Researcher: The target is a sigma 54 modulation/S30EA-like ribosomal protein, possibly just one domain of it, and the binder is a 64-residue minibinder.

Target sequence: MPTIEVEVRGEMPPDSAEYARTMVLAVARHARESVLSARVRLTQGRDPKAERSVVARATMDVNGRPARARVAAETTHEAIDLLRNRLDYRLARLEHWRLWPGSMSADPYEQRPGQPKP

Starting binder: HSSLTYYEKFILNEPIWQLAVKIARLNPGYNPQARRLWEEYVDGGDKKEIREKLERLLKEAEAQ

Backbone model:
């Protein structure tokens, strides 16, 4: 089970953190590789009338490779739903980068951050 | 017996993906720009703006 941290900033429905945690677990279950940790930040902007005043942000550690997403929406639940959608695309690109036409002789994600120089 | 993973189905059903791939296949010289716009969408870029840019890019690719 990954370590999941959810931070809420601003006025939001009381179930917001739980809804975000459930979203992270759903994404992690579909991942081919282990999700070691995830951090989600939900921020309500000062102008609630702004069309995209809620910002949702996540970073997942997928077996040492980062997957990051940021979305903006009108409501918290919409932002979390969009964030799941974006994270799904991030995991899919990380795991199935060969779907893009004309990719390539090498996996662009094979280079690990821990290497000092190639 | 579906062999498509969850993430394969998710990507293949996205209209922005379909448009970007159409451009990349039509004209390989436009592949990098189409890929960049797809990645911008995945990063949270505005769907309408990205679709408009891709449609303009498609017209350019077809004019070659």
């Amino acid at each position: 089970m990954p370590t999941i941290e959810v931070e809420v900033r601003g006025e939001m429905p009381p179930d917001s953190a739980e809804y975000a945690r459930t979203m992270v677990l759903a994404v992690a279950r579909h991942a081919r590789e282990s999700v070691l940790s995830a951090r989600v930040r939900l921020t309500q902007g000062r102008d609630p009338k702004a069309e995209r005043s809620v910002v949702a942000r996540a970073t997942m550690d997928v077996n040492g490779r980062p997957a990051r997403a940021r979305v903006a929406a009108e409501t918290t639940h919409e932002a979390i739903d969009l964030l799941r959608n974006r994270l799904d695309y991030r995991l899919a690109r990380l795991e199935h980068w060969r779907l893009w036409p004309g990719s390539m002789s090498a996996d662009p994600y094979e280079q690990r951050p821990g290497q000092p120089k190639p | 017996h579906s062999s498509l993973t969850y993430y394969e189905k998710f990507i293949l059903n996205e209209p922005i993906w379909q448009l970007a791939v159409k451009i990349a296949r039509l004209n390989p010289g436009y592949n990098p720009q189409a890929r960049r716009l797809w990645e911008e969408y995945v990063d949270g870029g505005d769907k309408k703006e990205i679709r408009e840019k891709l449609e303009r890019l498609l017209k350019e690719a077809e004019a070659q």

Where is the site?

Modeller: Mainly along the target's helix from Arg84 to Glu95, with His30 nearby and the stretch from His96 to Pro101 beyond. All structures and outcomes here are predictions, with no binding measured.

Researcher: Each step mutates the binder's best design so far, the baseline, and the contact partners we name are the target's. Phe10 lies against Asp88 and Tyr89, Ile11 against Ala92 and Leu99, and Asp43 pairs with Arg90. What do p.Phe10Trp, p.Ile11Gly and p.Asp43Glu do to engagement?

Modeller: Predicted engagement is weaker, with no reliable placement. Glycine removes a hydrophobic contact and may loosen the first helix, though any of the three could be responsible.

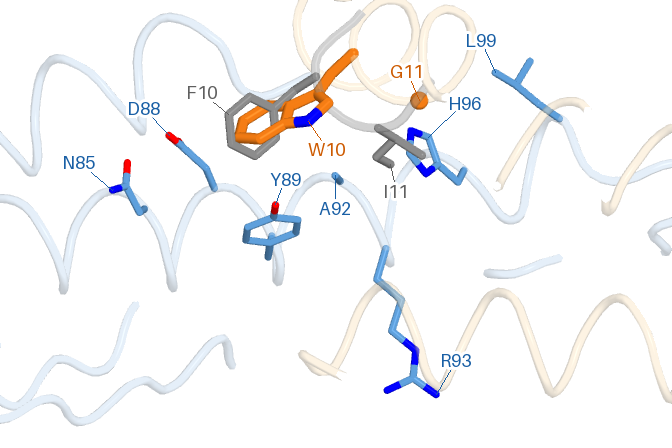
p.Phe10Trp and p.Ile11Gly near target Tyr89, Ala92 and Leu99, with old side chains gray, new ones orange and target residues blue. Throughout, dashed lines are the polar contacts of just the one model drawn; the text goes by what most predictions agree on, which may be fewer bonds.

Researcher: Consider p.Glu14Val and p.Trp17Leu. Glu14, in a loop, hydrogen-bonds to Tyr89; Trp17, in the second helix, touches Leu99 and Trp100. Do they raise, lower or preserve binding?

Modeller: They lower predicted binding, and the docking is uncertain. Valine's side chain cannot hydrogen-bond, and leucine probably covers less surface.

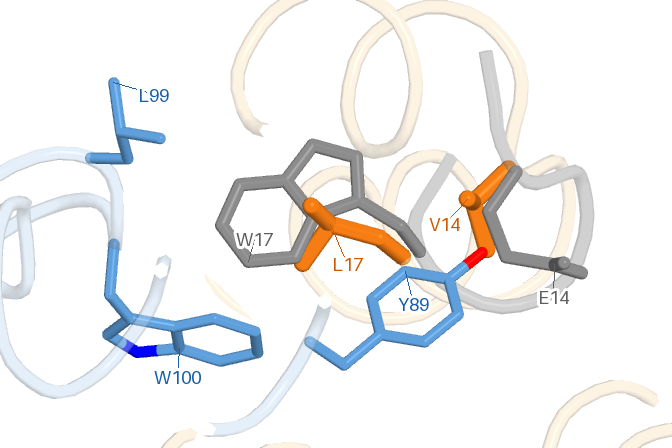
p.Trp17Leu and p.Glu14Val laid onto the earlier pose, with target Tyr89, Leu99 and Trp100.

Researcher: Ala20 and Ala24 both touch Trp100. Judge p.Ala20Leu with p.Ala24Glu: does binding drop?

Modeller: Yes, it is predicted to drop, leaving no dependable pose. Small side chains may be what leaves room for the target's indole ring.

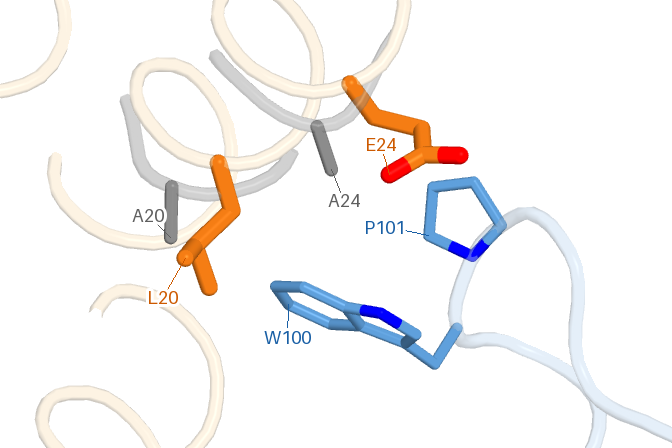
p.Ala24Glu and p.Ala20Leu laid onto the earlier pose, with target Trp100 and Pro101.

Researcher: Phe10 touches Asp88 and Tyr89, Glu14 bonds to Tyr89, and Lys47, in the fourth helix, has no steady partner. Do p.Phe10Leu, p.Glu14Asn and p.Lys47Ala enhance affinity?

Modeller: Yes, predicted affinity is enhanced, and this becomes the baseline. Leu10 and Asn14 keep the old contacts, while Ala47 grazes Arg86. The binder's Tyr7 gains backbone hydrogen bonds to His30 and Ala31, though its Trp38 leaves Trp100. Smaller residues may seat the first helix better, but none can be credited alone.

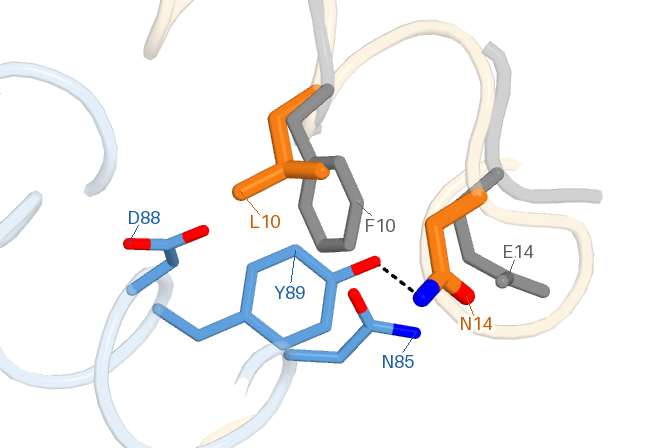
p.Phe10Leu and p.Glu14Asn beside target Asn85, Asp88 and Tyr89.

Researcher: Val21 rests on Trp100 and Pro101, and Val42, in the third helix, on Tyr89 and Arg90. Predict the consequence of p.Val21Thr and p.Val42Ile.

Modeller: Probably weaker engagement. Thr21 keeps both partners, and Ile42 trades Arg90 for Arg93. A hydroxyl may suit those rings poorly, or the extra bulk may nudge the helix.

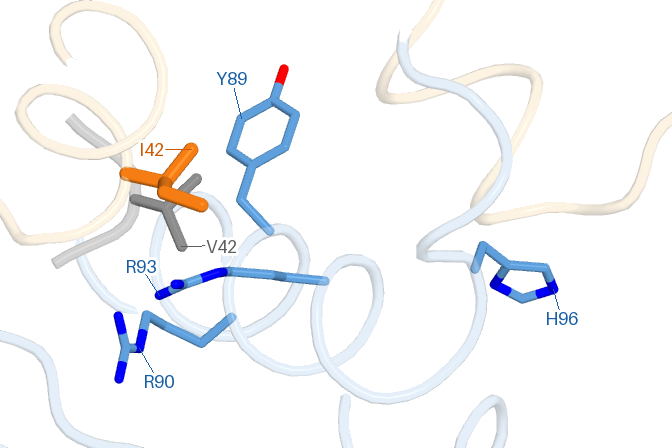
p.Val42Ile with target Tyr89, Arg90 and Arg93.

Researcher: Tyr7 has those backbone bonds and touches His30, Asp88, Leu91, Ala92 and Glu95. Glu39 paired with Arg93 at the start but now has no steady partner. Do p.Tyr7Leu and p.Glu39Asp raise, lower or preserve binding?

Modeller: They raise predicted binding greatly, and both join the baseline. Leu7 gives up the hydrogen bonds and Glu95 but keeps the other packing. Asp39 forms a salt bridge with Arg93, as does the binder's Asp43. A snugger hydrophobic fit and better charge pairing could both contribute.

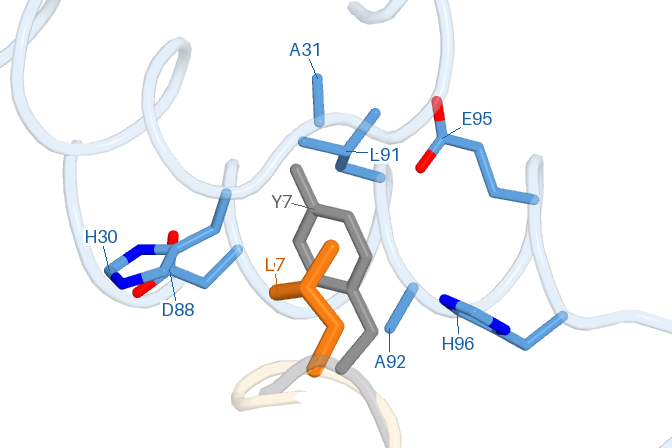
p.Tyr7Leu among target His30, Asp88, Leu91 and Ala92.

Researcher: Tyr6 touches His30 and hydrogen-bonds to Asp88; Leu12 touches Leu99. Does binding drop with p.Tyr6Gly and p.Leu12Phe?

Modeller: Yes, steeply in the prediction, with no trustworthy pose. Glycine can supply neither of tyrosine's contacts, and phenylalanine might crowd Leu99.

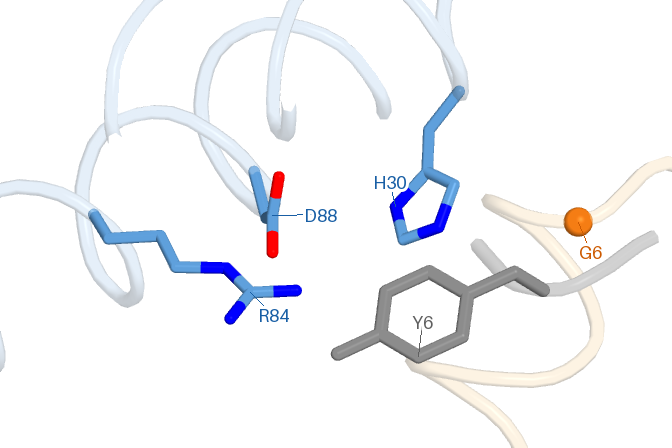
p.Tyr6Gly with target His30, Arg84 and Asp88.

Researcher: Ala20 touches Trp100, Asp43 pairs with Arg90 and Arg93, and Gly44, in a loop, brushes Arg86. Do p.Ala20Val, p.Asp43Lys and p.Gly44Gln enhance affinity?

Modeller: No, predicted affinity is greatly diminished, and placement is unclear. Lysine would face two arginines, making repulsion plausible, although valine could also crowd Trp100.

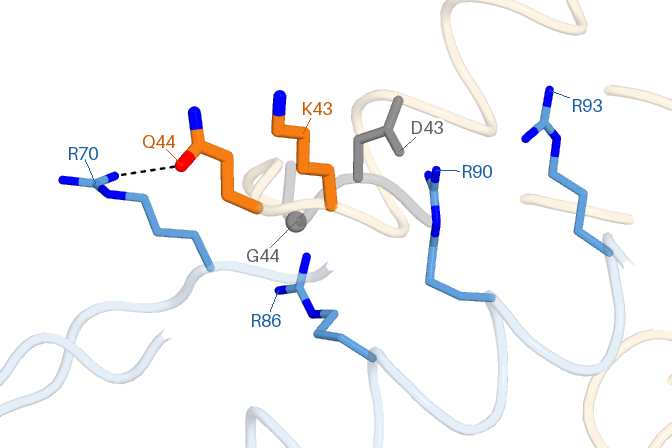
p.Asp43Lys and p.Gly44Gln near target Arg86, Arg90 and Arg93.

Researcher: Thr5 skims His96. Asn31 lies against Trp100 and hydrogen-bonds to it and to Pro101's backbone. Asp43 holds its two arginines. What follows from p.Thr5Gln, p.Asn31Met and p.Asp43Glu?

Modeller: Probably much weaker engagement, without a settled pose. Methionine cannot replace the amide's hydrogen bonds. Glutamate keeps the charge at 43, but its length may matter, since it also featured in the first step.

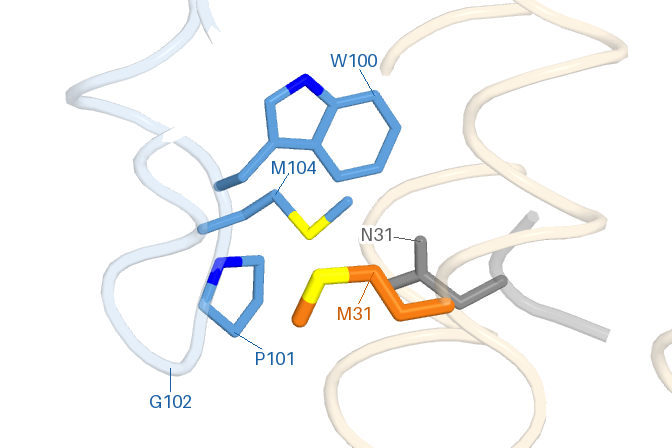
p.Asn31Met beside target Trp100 and Pro101.

Researcher: Consider p.Leu12Ala and p.Asp39Pro, where Leu12 meets Leu99 and Asp39 pairs with Arg93. Which way does binding go?

Modeller: Far lower in the prediction, with no convincing docking. Proline removes the charge and probably disrupts the third helix, while alanine offers Leu99 less surface.

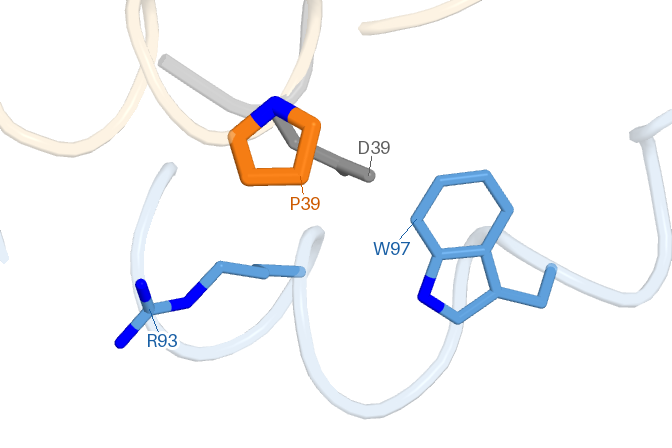
p.Asp39Pro with target Arg93 and Trp97.

Researcher: Trp17 touches Leu99 and Trp100, and Val21 touches Trp100 and Pro101. Judge p.Trp17Phe with p.Val21Ile: does binding drop?

Modeller: Yes, the computed drop is large. Both keep their partners and new contacts appear elsewhere, so the contacts don't explain it.

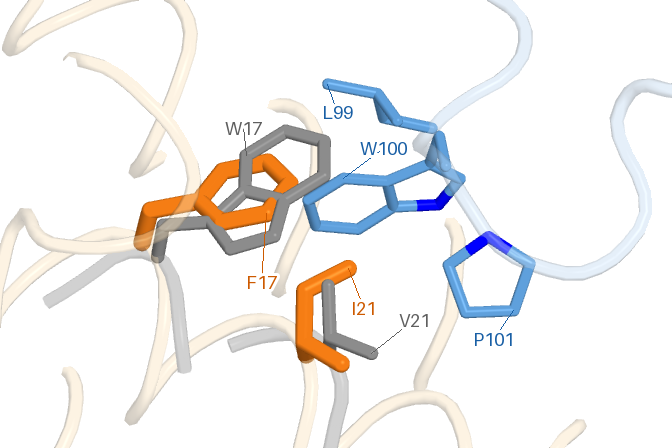
p.Val21Ile and p.Trp17Phe with target Leu99, Trp100 and Pro101.

Researcher: Leu10 touches Asp88 and Tyr89, Arg35 lies on Trp100, and Val42 meets Tyr89, Arg90 and Arg93. Do p.Leu10Val, p.Arg35Lys and p.Val42Ile enhance affinity?

Modeller: No, expected affinity is far lower, and the pose is doubtful. Despite the similar chemistry, shape may matter: valine has less reach than leucine, and lysine lacks arginine's flat guanidinium group.

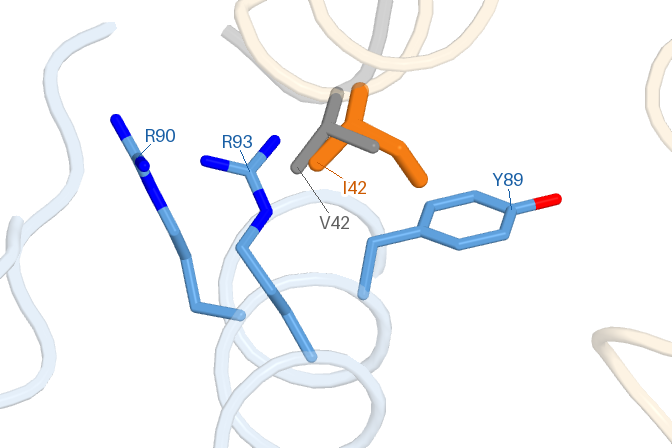
p.Val42Ile beside target Tyr89, Arg90 and Arg93.

Researcher: Leu7 sits among His30, Asp88, Leu91 and Ala92, Glu8 touches His96 and Leu99, and Asp39 pairs with Arg93. Predict the effect of p.Leu7Tyr, p.Glu8Lys and p.Asp39Gly.

Modeller: Probably much weaker engagement, in a shifted pose. Tyr7 regains its backbone bonds, but Lys8 loses His96 and Gly39 has no steady partner. Those hydrogen bonds apparently cannot offset the other changes.

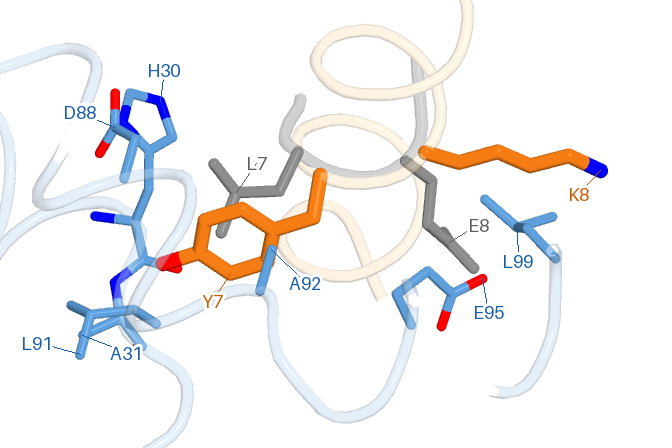
p.Leu7Tyr and p.Glu8Lys with target His30, Ala31, Ala92 and Leu99.

Researcher: Consider p.Leu7Asn, in that same pocket, with p.Gly44Leu, where glycine brushes Arg86. Do they raise, lower or preserve binding?

Modeller: They sharply lower predicted binding. Asn7 bonds to His30's backbone but loses Leu91 and Ala92, and Leu44 finds no steady partner. The binder's Glu8 gains salt bridges to Arg32 and Arg98, yet hydrophobic packing at 7 seems to matter more.

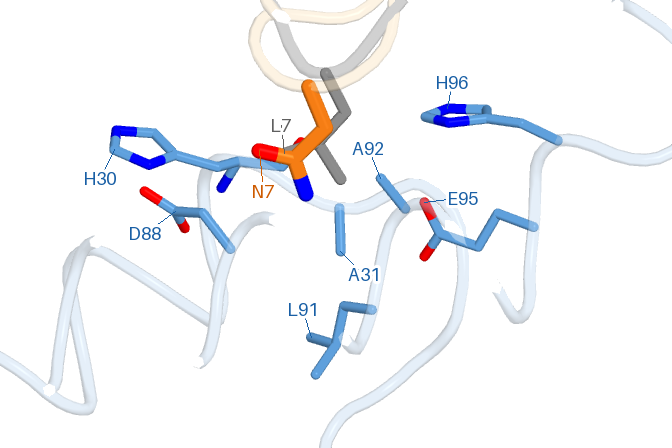
p.Leu7Asn among target His30, Asp88, Leu91 and Ala92.

Researcher: Leu10 touches Asp88 and Tyr89, and Arg35 touches Trp100. Does binding drop with p.Leu10Phe and p.Arg35Tyr?

Modeller: Yes, it is predicted to drop heavily, with no secure placement. The starting design docks with Phe10, which casts suspicion on Tyr35 without isolating it.

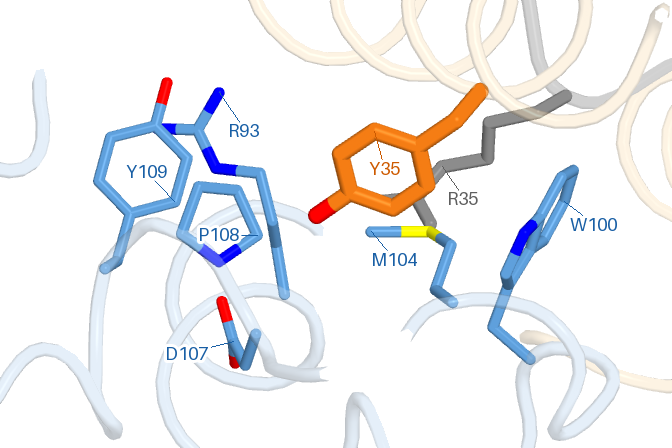
p.Arg35Tyr near target Arg93, Trp100 and Met104.

Researcher: Asn31 bonds to Trp100 and Pro101's backbone, and Asp39 pairs with Arg93. Do p.Asn31Asp and p.Asp39Asn enhance affinity?

Modeller: No, modelled affinity is much diminished. Asp31 keeps Trp100 but loses the Pro101 bond, presumably because it cannot donate a hydrogen to the carbonyl. Neutral Asn39 only grazes Arg93.

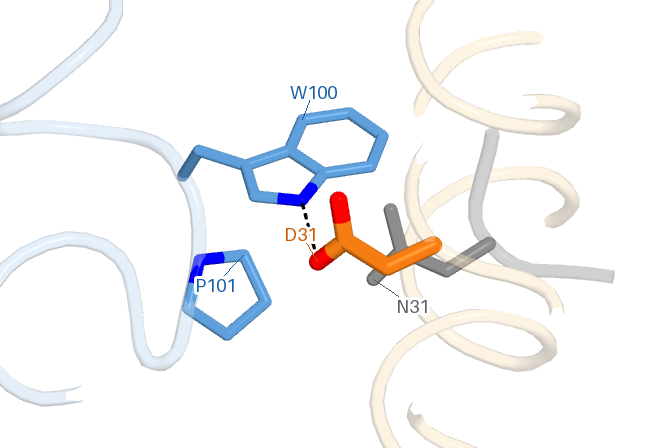
p.Asn31Asp with target Trp100 and Pro101.

Researcher: Arg25 lies against Pro101 and Arg35 against Trp100. What do you expect from p.Arg25Lys and p.Arg35Ile?

Modeller: Probably much weaker engagement. Both keep their partners, but the binder's Asn31 loses Trp100 and its Tyr6 loses the Asp88 bond. Arg35 may help hold the indole where Asn31 can reach it.

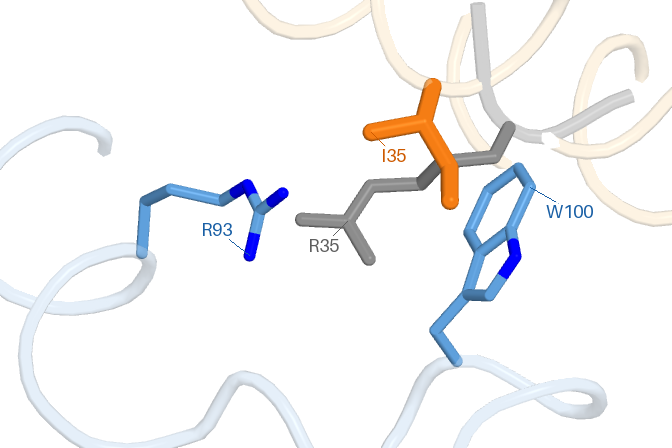
p.Arg35Ile with target Arg93 and Trp100.

Researcher: Asn31, Ala34 and Arg35 all contact Trp100. Consider p.Asn31Tyr, p.Ala34Val and p.Arg35Tyr. Is binding raised, lowered or preserved?

Modeller: Predicted binding is greatly lowered, and no pose is reliable. The added rings and branching may crowd the tryptophan's pocket and displace its hydrogen bond.

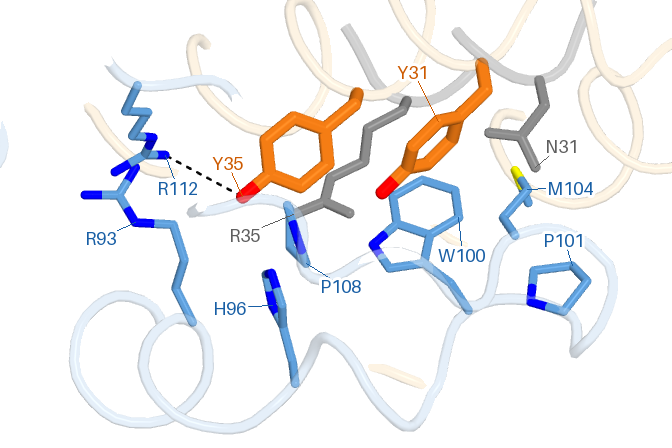
p.Arg35Tyr and p.Asn31Tyr near target His96, Trp100 and Pro101.

Researcher: Which design is best overall?

Modeller: The sixth step's, carrying p.Tyr7Leu, p.Phe10Leu, p.Glu14Asn, p.Glu39Asp and p.Lys47Ala. It is predicted to bind far better than the start, with a confidently modelled interface.

Final binder: HSSLTYLEKLILNNPIWQLAVKIARLNPGYNPQARRLWDEYVDGGDAKEIREKLERLLKEAEAQ

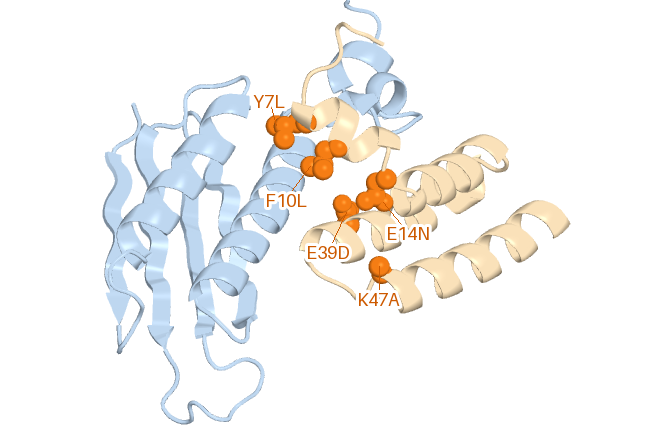
The final complex, target pale blue and binder pale orange, with side chains that differ from the start as orange spheres.

Researcher: What does this target want from a binder?

Modeller: The predictions favor aliphatic packing from the first helix: Leu7 against target Leu91 and Ala92, Leu10 against Tyr89, and Ile11 and Leu12 against Leu99. Binder Tyr6 and Asn14 add hydrogen bonds to target Asp88 and Tyr89.

For target Trp100, they favor a close-fitting pocket of binder Trp17, Val21 and Arg35, with small alanines at 20, 24 and 34 and Asn31's amide for hydrogen bonding. For target Arg90 and Arg93, they favor short acids at 39 and 43, with Val42 alongside.

They disfavor added bulk around Trp100, a small polar residue at 7, loss or reversal of the acidic charges, and glycine or proline at helical contacts. Since every step combines mutations, each single-position preference remains an inference.